A binder for this site has to cover a large indole ring and a few smaller nonpolar side chains while accommodating the acidic and basic groups scattered around them. The target is a bacterial protein annotated as a DNA polymerase beta domain region, and the binder is a 63-residue miniprotein. All structures and binding outcomes here are computed, and none is measured.

Target sequence: MNIKVSHAIHKKELLLQYQEQKQKERQLQETALQEAQRLALMLVEQFGIERVYLVGPLAYNKFTAGMKLELALEGIPTGTYASALGYLKQSSTFELDLIDLQQADTWTKLALKEKGKLLAKK

Starting binder sequence: MSKKNKKLTEYDLKKAKDMLFMFKSTEEFYEKVFKVFIENGYSKKQAKKNAEIVKKEYDKEQQ

Predicted structure:
């Protein structure tokens, strides 16, 4: 086997590995989005939260393994945040970050404005 | 710290770098993060400098 053929075989193997990895990433993003929608409905229906938005890498299609699902919450009833977070953590295998929009910093507000997605509302 | 002496914090640097993915062009990035830097208390001159620092550091990390 000459060196040119060996390099071509190796390059094809790398391209196939790259394509497989991209397919797994797309599948993960789809699953994460479905889970984010399920959790958003739970937050509205069970905890009385007014609106739930998707923010962070999943909202702009950069979600990879080990990242948190980031949900921005509008209208959290007084005293509800901790119980909502605890319940959702028991209900999901994804790492979660629940962001209170009333206390969100300017960077979170920019992310919401530019790429945020409304998942659920009362 | 007074507004005229405020320098780019590590927090704002990290958050702004995380925002780079969201924008398709350098002009859009600068426009959007400049406004955030102003809202966060940086002077107009420092906000422009901040945006350039963020972009340069982000580009280095992609090499």
């Amino acid at each position: 086997m000459n060196i040119k053929v060996s390099h071509a075989i190796h390059k094809k193997e790398l391209l196939l590995q790259y394509q497989e990895q991209k397919q797994k990433e797309r599948q993960l993003q789809e699953t994460a989005l479905q889970e984010a929608q399920r959790l958003a409905l739970m937050l509205v229906e069970q905890f009385g939260i007014e609106r739930v938005y998707l923010v962070g890498p999943l909202a702009y299609n950069k979600f990879t393994a080990g990242m948190k699902l980031e949900l921005a919450l509008e209208g959290i009833p007084t005293g509800t945040y901790a119980s909502a977070l605890g319940y959702l953590k028991q209900s999901s295998t994804f790492e979660l970050d629940l962001i209170d929009l009333q206390q969100a910093d300017t960077w979170t507000k920019l992310a919401l404005k530019e790429k945020g997605k409304l998942l659920a509302k009362k | 710290m007074s507004k005229k002496n405020k320098k780019l914090t590590e927090y704002d640097l990290k958050k702004a770098k995380d925002m780079l993915f969201m924008f398709k062009s350098t002009e859009e990035f600068y426009e959007k993060v400049f406004k955030v830097f102003i809202e966060n208390g940086y002077s107009k001159k420092q906000a422009k400098k901040n945006a350039e620092i963020v972009k340069k550091e982000y580009d280095k990390e992609q090499q």

Two binder helices form the interface. The first reaches the target's Asp105, Trp107, Ala111 and Tyr60, and the second lies against its Thr106, Trp107, Leu110 and Glu114. Every mutation is in the binder, and each design is compared with the parent, the best design up to that point.

The first design changes methionine 22 to tyrosine, valine 36 to arginine and glutamate 39 to serine. Met22 rests on the target's Tyr60, Ala111 and Lys115, Val36 on its Thr106, Trp107 and Leu110, and Glu39 on its Thr106. The design ranks far lower, with no reliable bound structure. A rigid ring at 22 or a charge at 36 may fit poorly, but their effects cannot be separated.

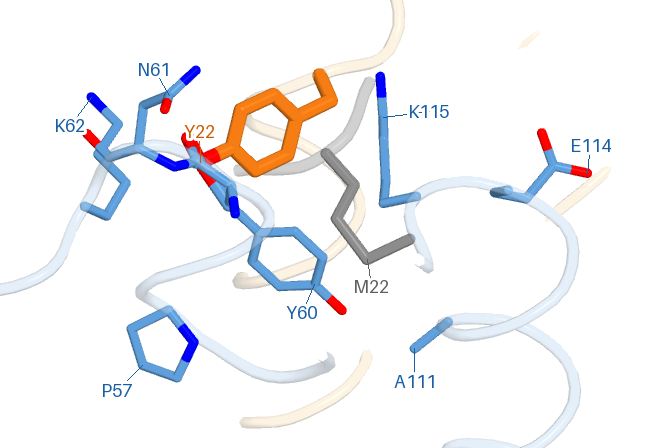
Methionine 22 to tyrosine near the target's Tyr60, Ala111 and Lys115, with the old side chain gray, the new one orange and target residues blue. The close-ups each come from a single predicted structure, whose polar contacts are dashed; the text follows the consensus of the predictions, so the two can differ.

Next come alanine 16 to valine, phenylalanine 21 to isoleucine and methionine 22 to tryptophan. Ala16 touches the target's Trp107, Phe21 its Tyr60 and Lys62, and Met22 its Tyr60, Ala111 and Lys115. Predicted binding is greatly reduced, and the binder's placement is uncertain. Crowding at 16 or 22 is one possible cause.

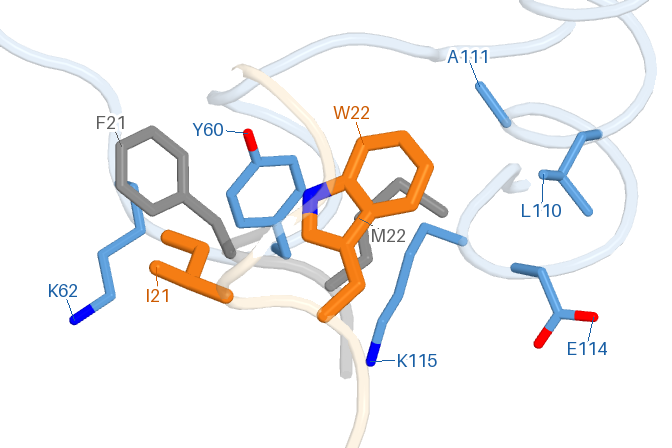
Methionine 22 to tryptophan and phenylalanine 21 to isoleucine, with the target's Tyr60, Lys62 and Ala111.

Another design combines aspartate 12 to methionine, phenylalanine 37 to glutamine and glutamate 39 to histidine. Asp12 hydrogen-bonds to the target's Trp107, Phe37 lies against the same residue, and Glu39 meets the target's Thr106. The calculation strongly disfavors this set and settles on no dependable complex. Removing both a polar and an aromatic partner of the indole could explain it.

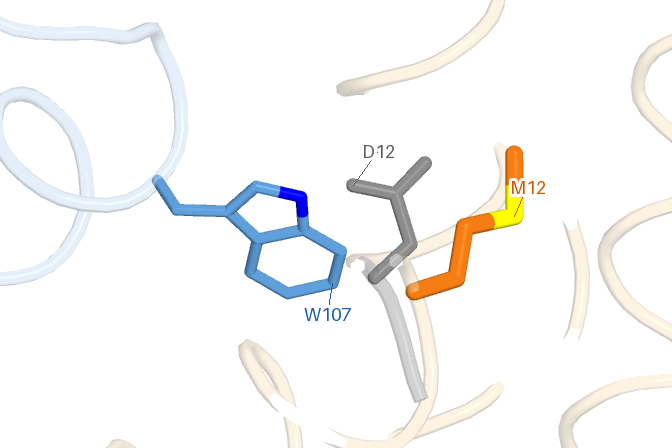
Aspartate 12 to methionine beside the target's Trp107.

Lysine 15 to tryptophan, alanine 16 to phenylalanine and phenylalanine 21 to methionine all alter the first helix. Lys15 and Ala16 flank the target's Trp107, while Phe21 contacts its Tyr60 and Lys62. This design ranks far below the parent, and its contacts cannot be assigned. There may be no room for two more rings beside the indole.

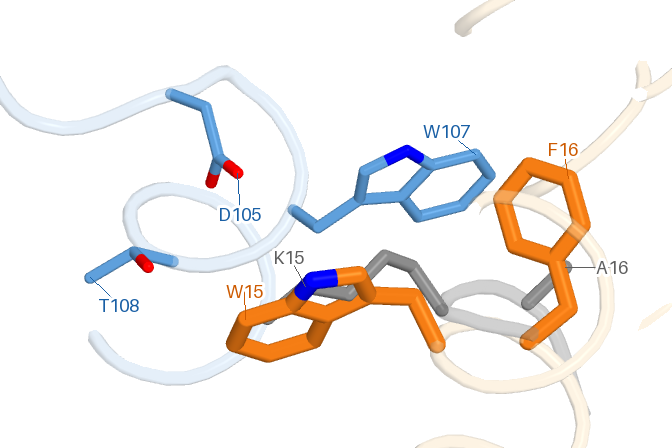
Lysine 15 to tryptophan and alanine 16 to phenylalanine, overlaid on the parent's pose near the target's Asp105, Trp107 and Thr108.

Phenylalanine 37 to leucine, made alone, replaces a ring that sits against the target's Trp107. Predicted binding is reduced. Leu37 still touches the tryptophan, so nonpolar contact alone seems insufficient. The broader aromatic side chain probably fits the indole, or the binder's own core, better.

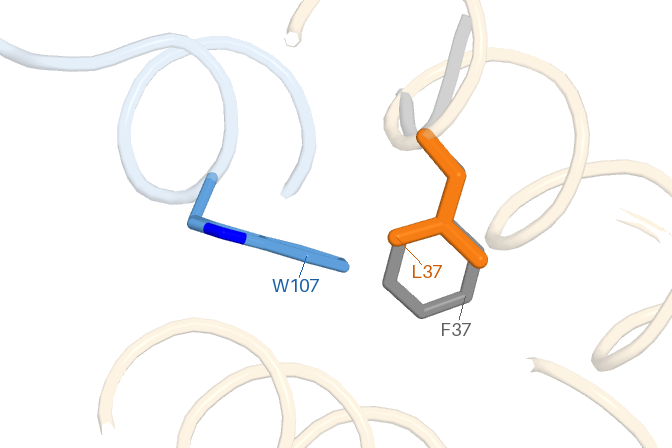
Phenylalanine 37 to leucine next to the target's Trp107.

Alanine 16 to glycine is paired with asparagine 40 to aspartate. Ala16 contacts the target's Trp107, and Asn40 both touches and hydrogen-bonds to its Thr106. The pair ranks lower. Asp40 keeps the hydrogen bond and adds a salt bridge to the target's Lys109, and binder Glu39 gains one to the target's Lys113. However, Gly16 only grazes Trp107 and binder Val36 loses contact with it, suggesting that the new ion pairs do not make up for a less well covered indole.

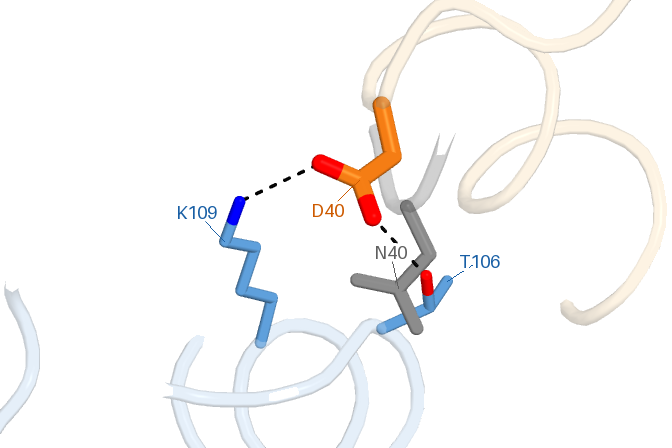
Asparagine 40 to aspartate with the target's Thr106 and Lys109, the parent overlaid on the new pose.

The next mutations are aspartate 12 to glutamate, lysine 15 to glutamate and phenylalanine 23 to methionine. Asp12 and Lys15 both meet the target's Trp107, and Phe23, in a loop, touches its Glu114. The design is heavily disfavored, and no trustworthy binding mode emerges. An acid at 15 might be repelled by the target's nearby Asp105, though the other mutations may contribute.

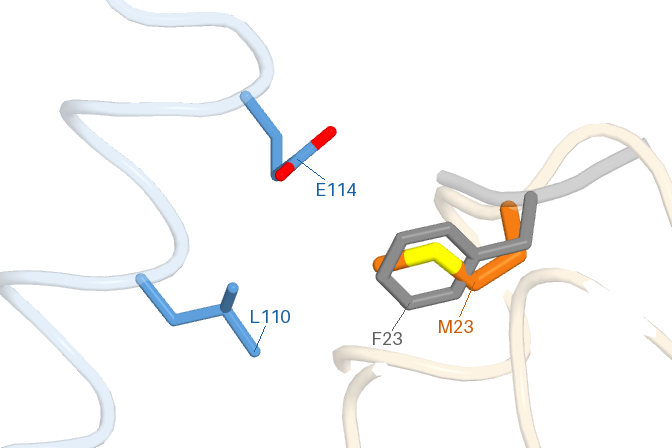
Phenylalanine 23 to methionine, superimposed on the parent's pose by the target's Leu110 and Glu114.

Aspartate 18 to leucine accompanies lysine 32 to glutamine. Asp18 just brushes the target's Tyr60, whereas Lys32 lies on its Leu110 and forms a salt bridge with its Glu114. Predicted binding falls. Gln32 retains only the Leu110 contact, Leu18 finds no lasting partner, and binder Met19 slips off the target's Ala111. The lost salt bridge is a plausible cause.

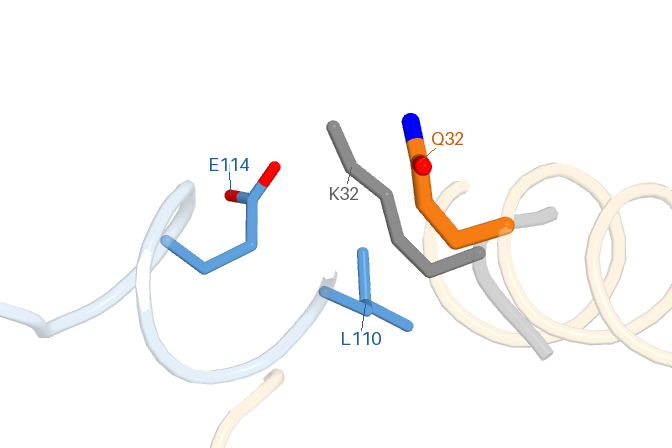
Lysine 32 to glutamine near the target's Leu110 and Glu114.

Aspartate 18 to lysine comes with valine 33 to threonine and isoleucine 38 to valine. Asp18 is at the fringe of the target's Tyr60, Val33 touches its Trp107, and Ile38 has no consistent target contact. The design ranks higher and becomes the parent. Lys18 forms a salt bridge with the target's Glu70, and binder Lys15 gains one with its Asp105. Thr33 stays on Trp107, and Val38 remains clear of the target. Better charge matching is the likeliest explanation, although no mutation is tested alone.

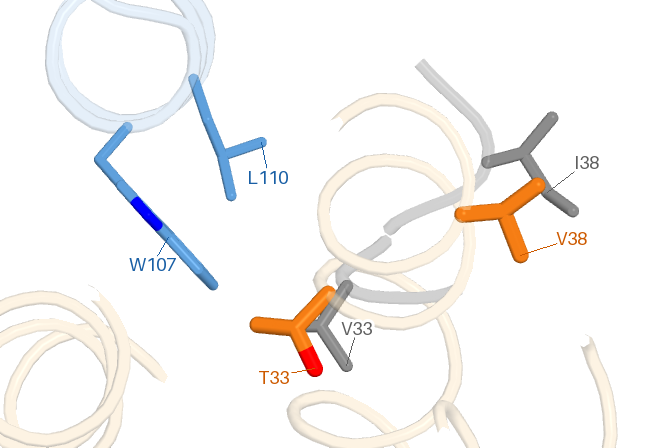
Valine 33 to threonine and isoleucine 38 to valine, with the target's Trp107 and Leu110.

Glutamate 39 to lysine reverses the charge of a side chain resting on the target's Thr106. Predicted binding is improved, and the mutation is carried forward. Lys39 itself hardly reaches Thr106, but binder Phe21 gains contacts with the target's Pro57 and Met67 and a backbone hydrogen bond to its Lys62. The local contacts do not explain the gain, which may reflect overall charge or a shift in seating.

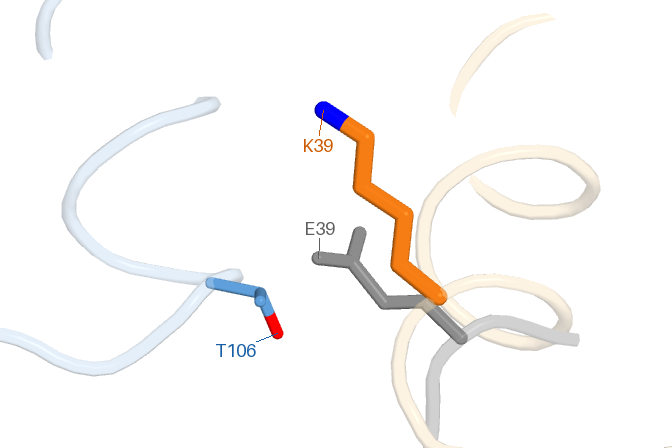
Glutamate 39 to lysine beside the target's Thr106.

Methionine 19 to leucine and phenylalanine 21 to proline follow. Met19 covers the target's Trp107, Leu110 and Ala111. Phe21 touches its Pro57, Tyr60, Lys62 and Met67, with the backbone hydrogen bond to Lys62. The calculation favors the pair, giving a new parent. Leu19 keeps Trp107 and Ala111, Pro21 makes only glancing contact, and binder Phe23 leaves the target's Leu110 and Glu114. These losses cannot account for the improvement. Leucine's compact shape or proline's stiff backbone may help.

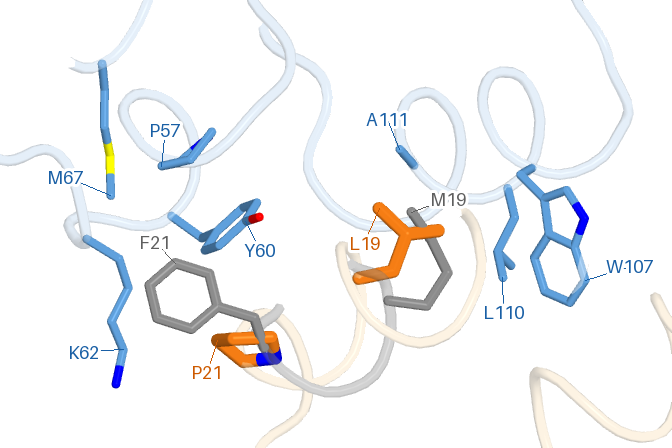
Methionine 19 to leucine and phenylalanine 21 to proline, with the target's Tyr60, Lys62, Trp107 and Ala111.

The same positions change again, leucine 19 to tryptophan and proline 21 to leucine. Leu19 sits on the target's Trp107 and Ala111, and Pro21 skims its Tyr60 and Lys62. The result ranks far lower. Trp19 touches the same two residues and Leu21 rests on Tyr60, so lost contact is not the evident cause. The tryptophan may be too bulky, or the proline may have held a useful backbone shape.

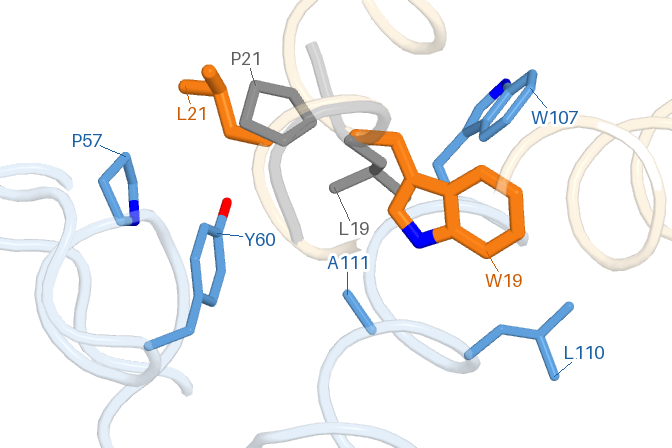
Leucine 19 to tryptophan and proline 21 to leucine near the target's Tyr60, Trp107 and Ala111.

Tyrosine 11 to tryptophan, aspartate 12 to glutamate and lysine 18 to proline are tested together. Tyr11 hydrogen-bonds to the target's Asp105, Asp12 to its Trp107, and Lys18 pairs with its Glu70. Predicted binding drops sharply. Trp11 lies against Asp105 and Trp107, Glu12 scarcely meets Trp107, and Pro18 grazes the target's Tyr60. All three polar links are gone, which probably matters, and proline at 18 may also distort the helix.

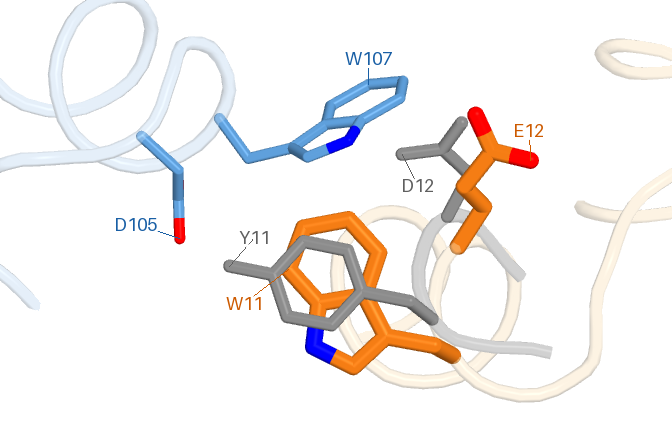
Tyrosine 11 to tryptophan and aspartate 12 to glutamate, with the target's Asp105 and Trp107.

Two conservative mutations are lysine 15 to arginine and valine 36 to leucine. Lys15 pairs with the target's Asp105 and lies along its Trp107, while Val36 touches its Thr106, Trp107 and Leu110. The design is strongly disfavored. Arg15 preserves both interactions and adds a hydrogen bond to the target's Thr108, but Leu36 and binder Thr33 no longer touch Trp107. The larger leucine may push the second helix off the indole, though arginine's part is unresolved.

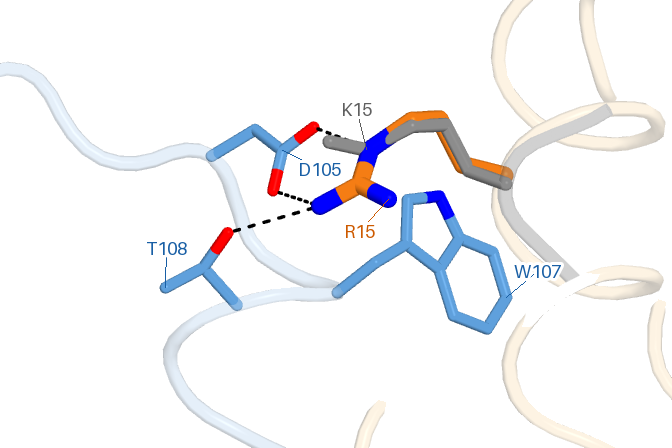
Lysine 15 to arginine among the target's Asp105, Trp107 and Thr108.

Asparagine 40 to aspartate is now made alone, at the residue that touches and hydrogen-bonds to the target's Thr106. It ranks below the parent. Asp40 retains the hydrogen bond but loses the packing, and this time forms no salt bridge. Both designs carrying it rank lower, suggesting that a neutral amide suits this spot better than a carboxylate, which is costlier to take out of water.

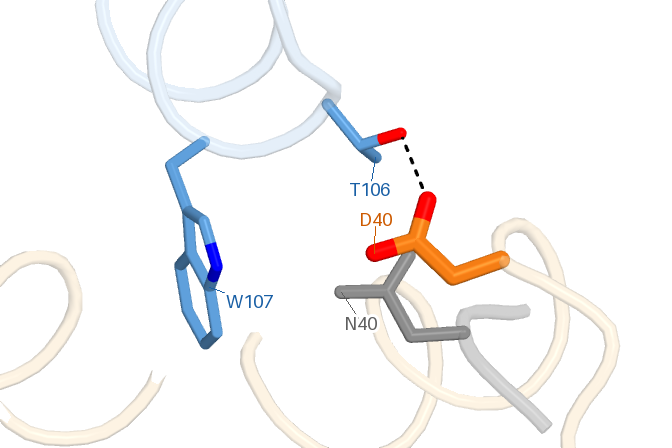
Asparagine 40 to aspartate by the target's Thr106 and Trp107.

Methionine 22 to phenylalanine joins lysine 32 to arginine and phenylalanine 37 to leucine. Met22 contacts the target's Tyr60, Ala111, Glu114 and Lys115, Lys32 pairs with its Glu114, and Phe37 meets its Trp107. Predicted binding is much reduced, leaving the arrangement of the complex in doubt. Leu37 is already unfavorable alone, and every design with a ring at 22 fares badly, perhaps because that space needs a flexible chain.

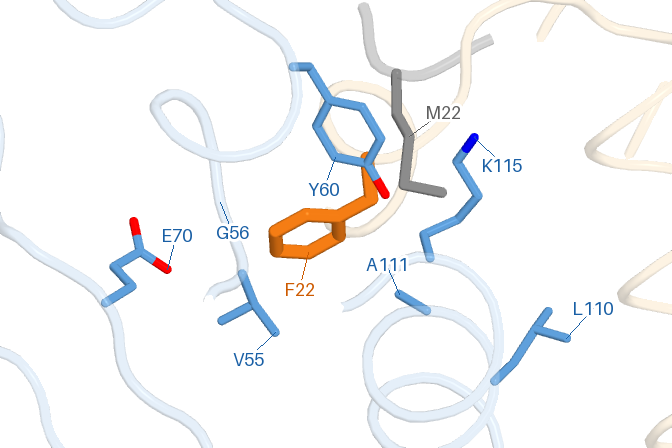
Methionine 22 to phenylalanine near the target's Tyr60, Ala111 and Lys115.

Glutamate 28 to aspartate and threonine 33 to serine each remove a carbon. Glu28 lies near a like charge, the target's Glu114, and Thr33 touches its Trp107. Predicted binding is essentially unchanged, so the parent stays. Asp28 withdraws from the target and Ser33 still meets Trp107, while binder Asp12 loses its packing on that residue. Either the effects are small or they cancel.

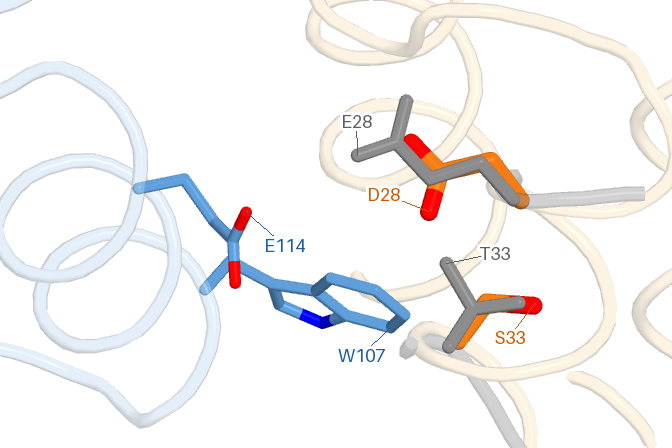
Threonine 33 to serine and glutamate 28 to aspartate, with the target's Trp107 and Glu114.

The best design overall is that parent, which ranks far higher than the start and has a confidently predicted interface. It differs from the starting binder at Lys18, Leu19, Pro21, Thr33, Val38 and Lys39.

Final binder sequence: MSKKNKKLTEYDLKKAKKLLPMFKSTEEFYEKTFKVFVKNGYSKKQAKKNAEIVKKEYDKEQQ

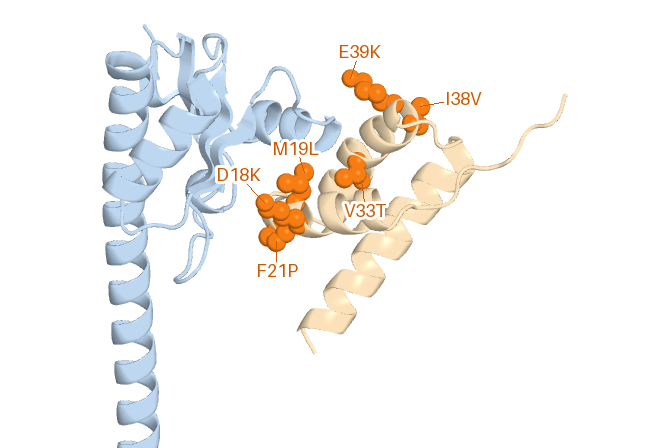
The final complex, with the target pale blue, the binder pale orange and the side chains that differ from the start as orange spheres.

The predictions favor a binder that closely surrounds the target's Trp107. That means a small Ala16, an aliphatic Leu19, a compact Val36 and an aromatic Phe37, with Asp12 supplying a hydrogen bond and some latitude among small side chains at 33. Flexible Met22 covers the target's Tyr60 and Ala111, while Pro21 is favored together with Leu19 despite little contact.

Around this center, the calculation prefers binder lysines at 15, 18 and 32, facing the target's Asp105, Glu70 and Glu114. Binder Tyr11 hydrogen-bonds to the target's Asp105 and neutral Asn40 to its Thr106, and lysine is favored over glutamate at 39. Leucine at 37 and aspartate at 40 are each disfavored alone. Added bulk at 15, 16, 19, 22 or 36 is also best avoided, though that evidence comes only from combined mutations.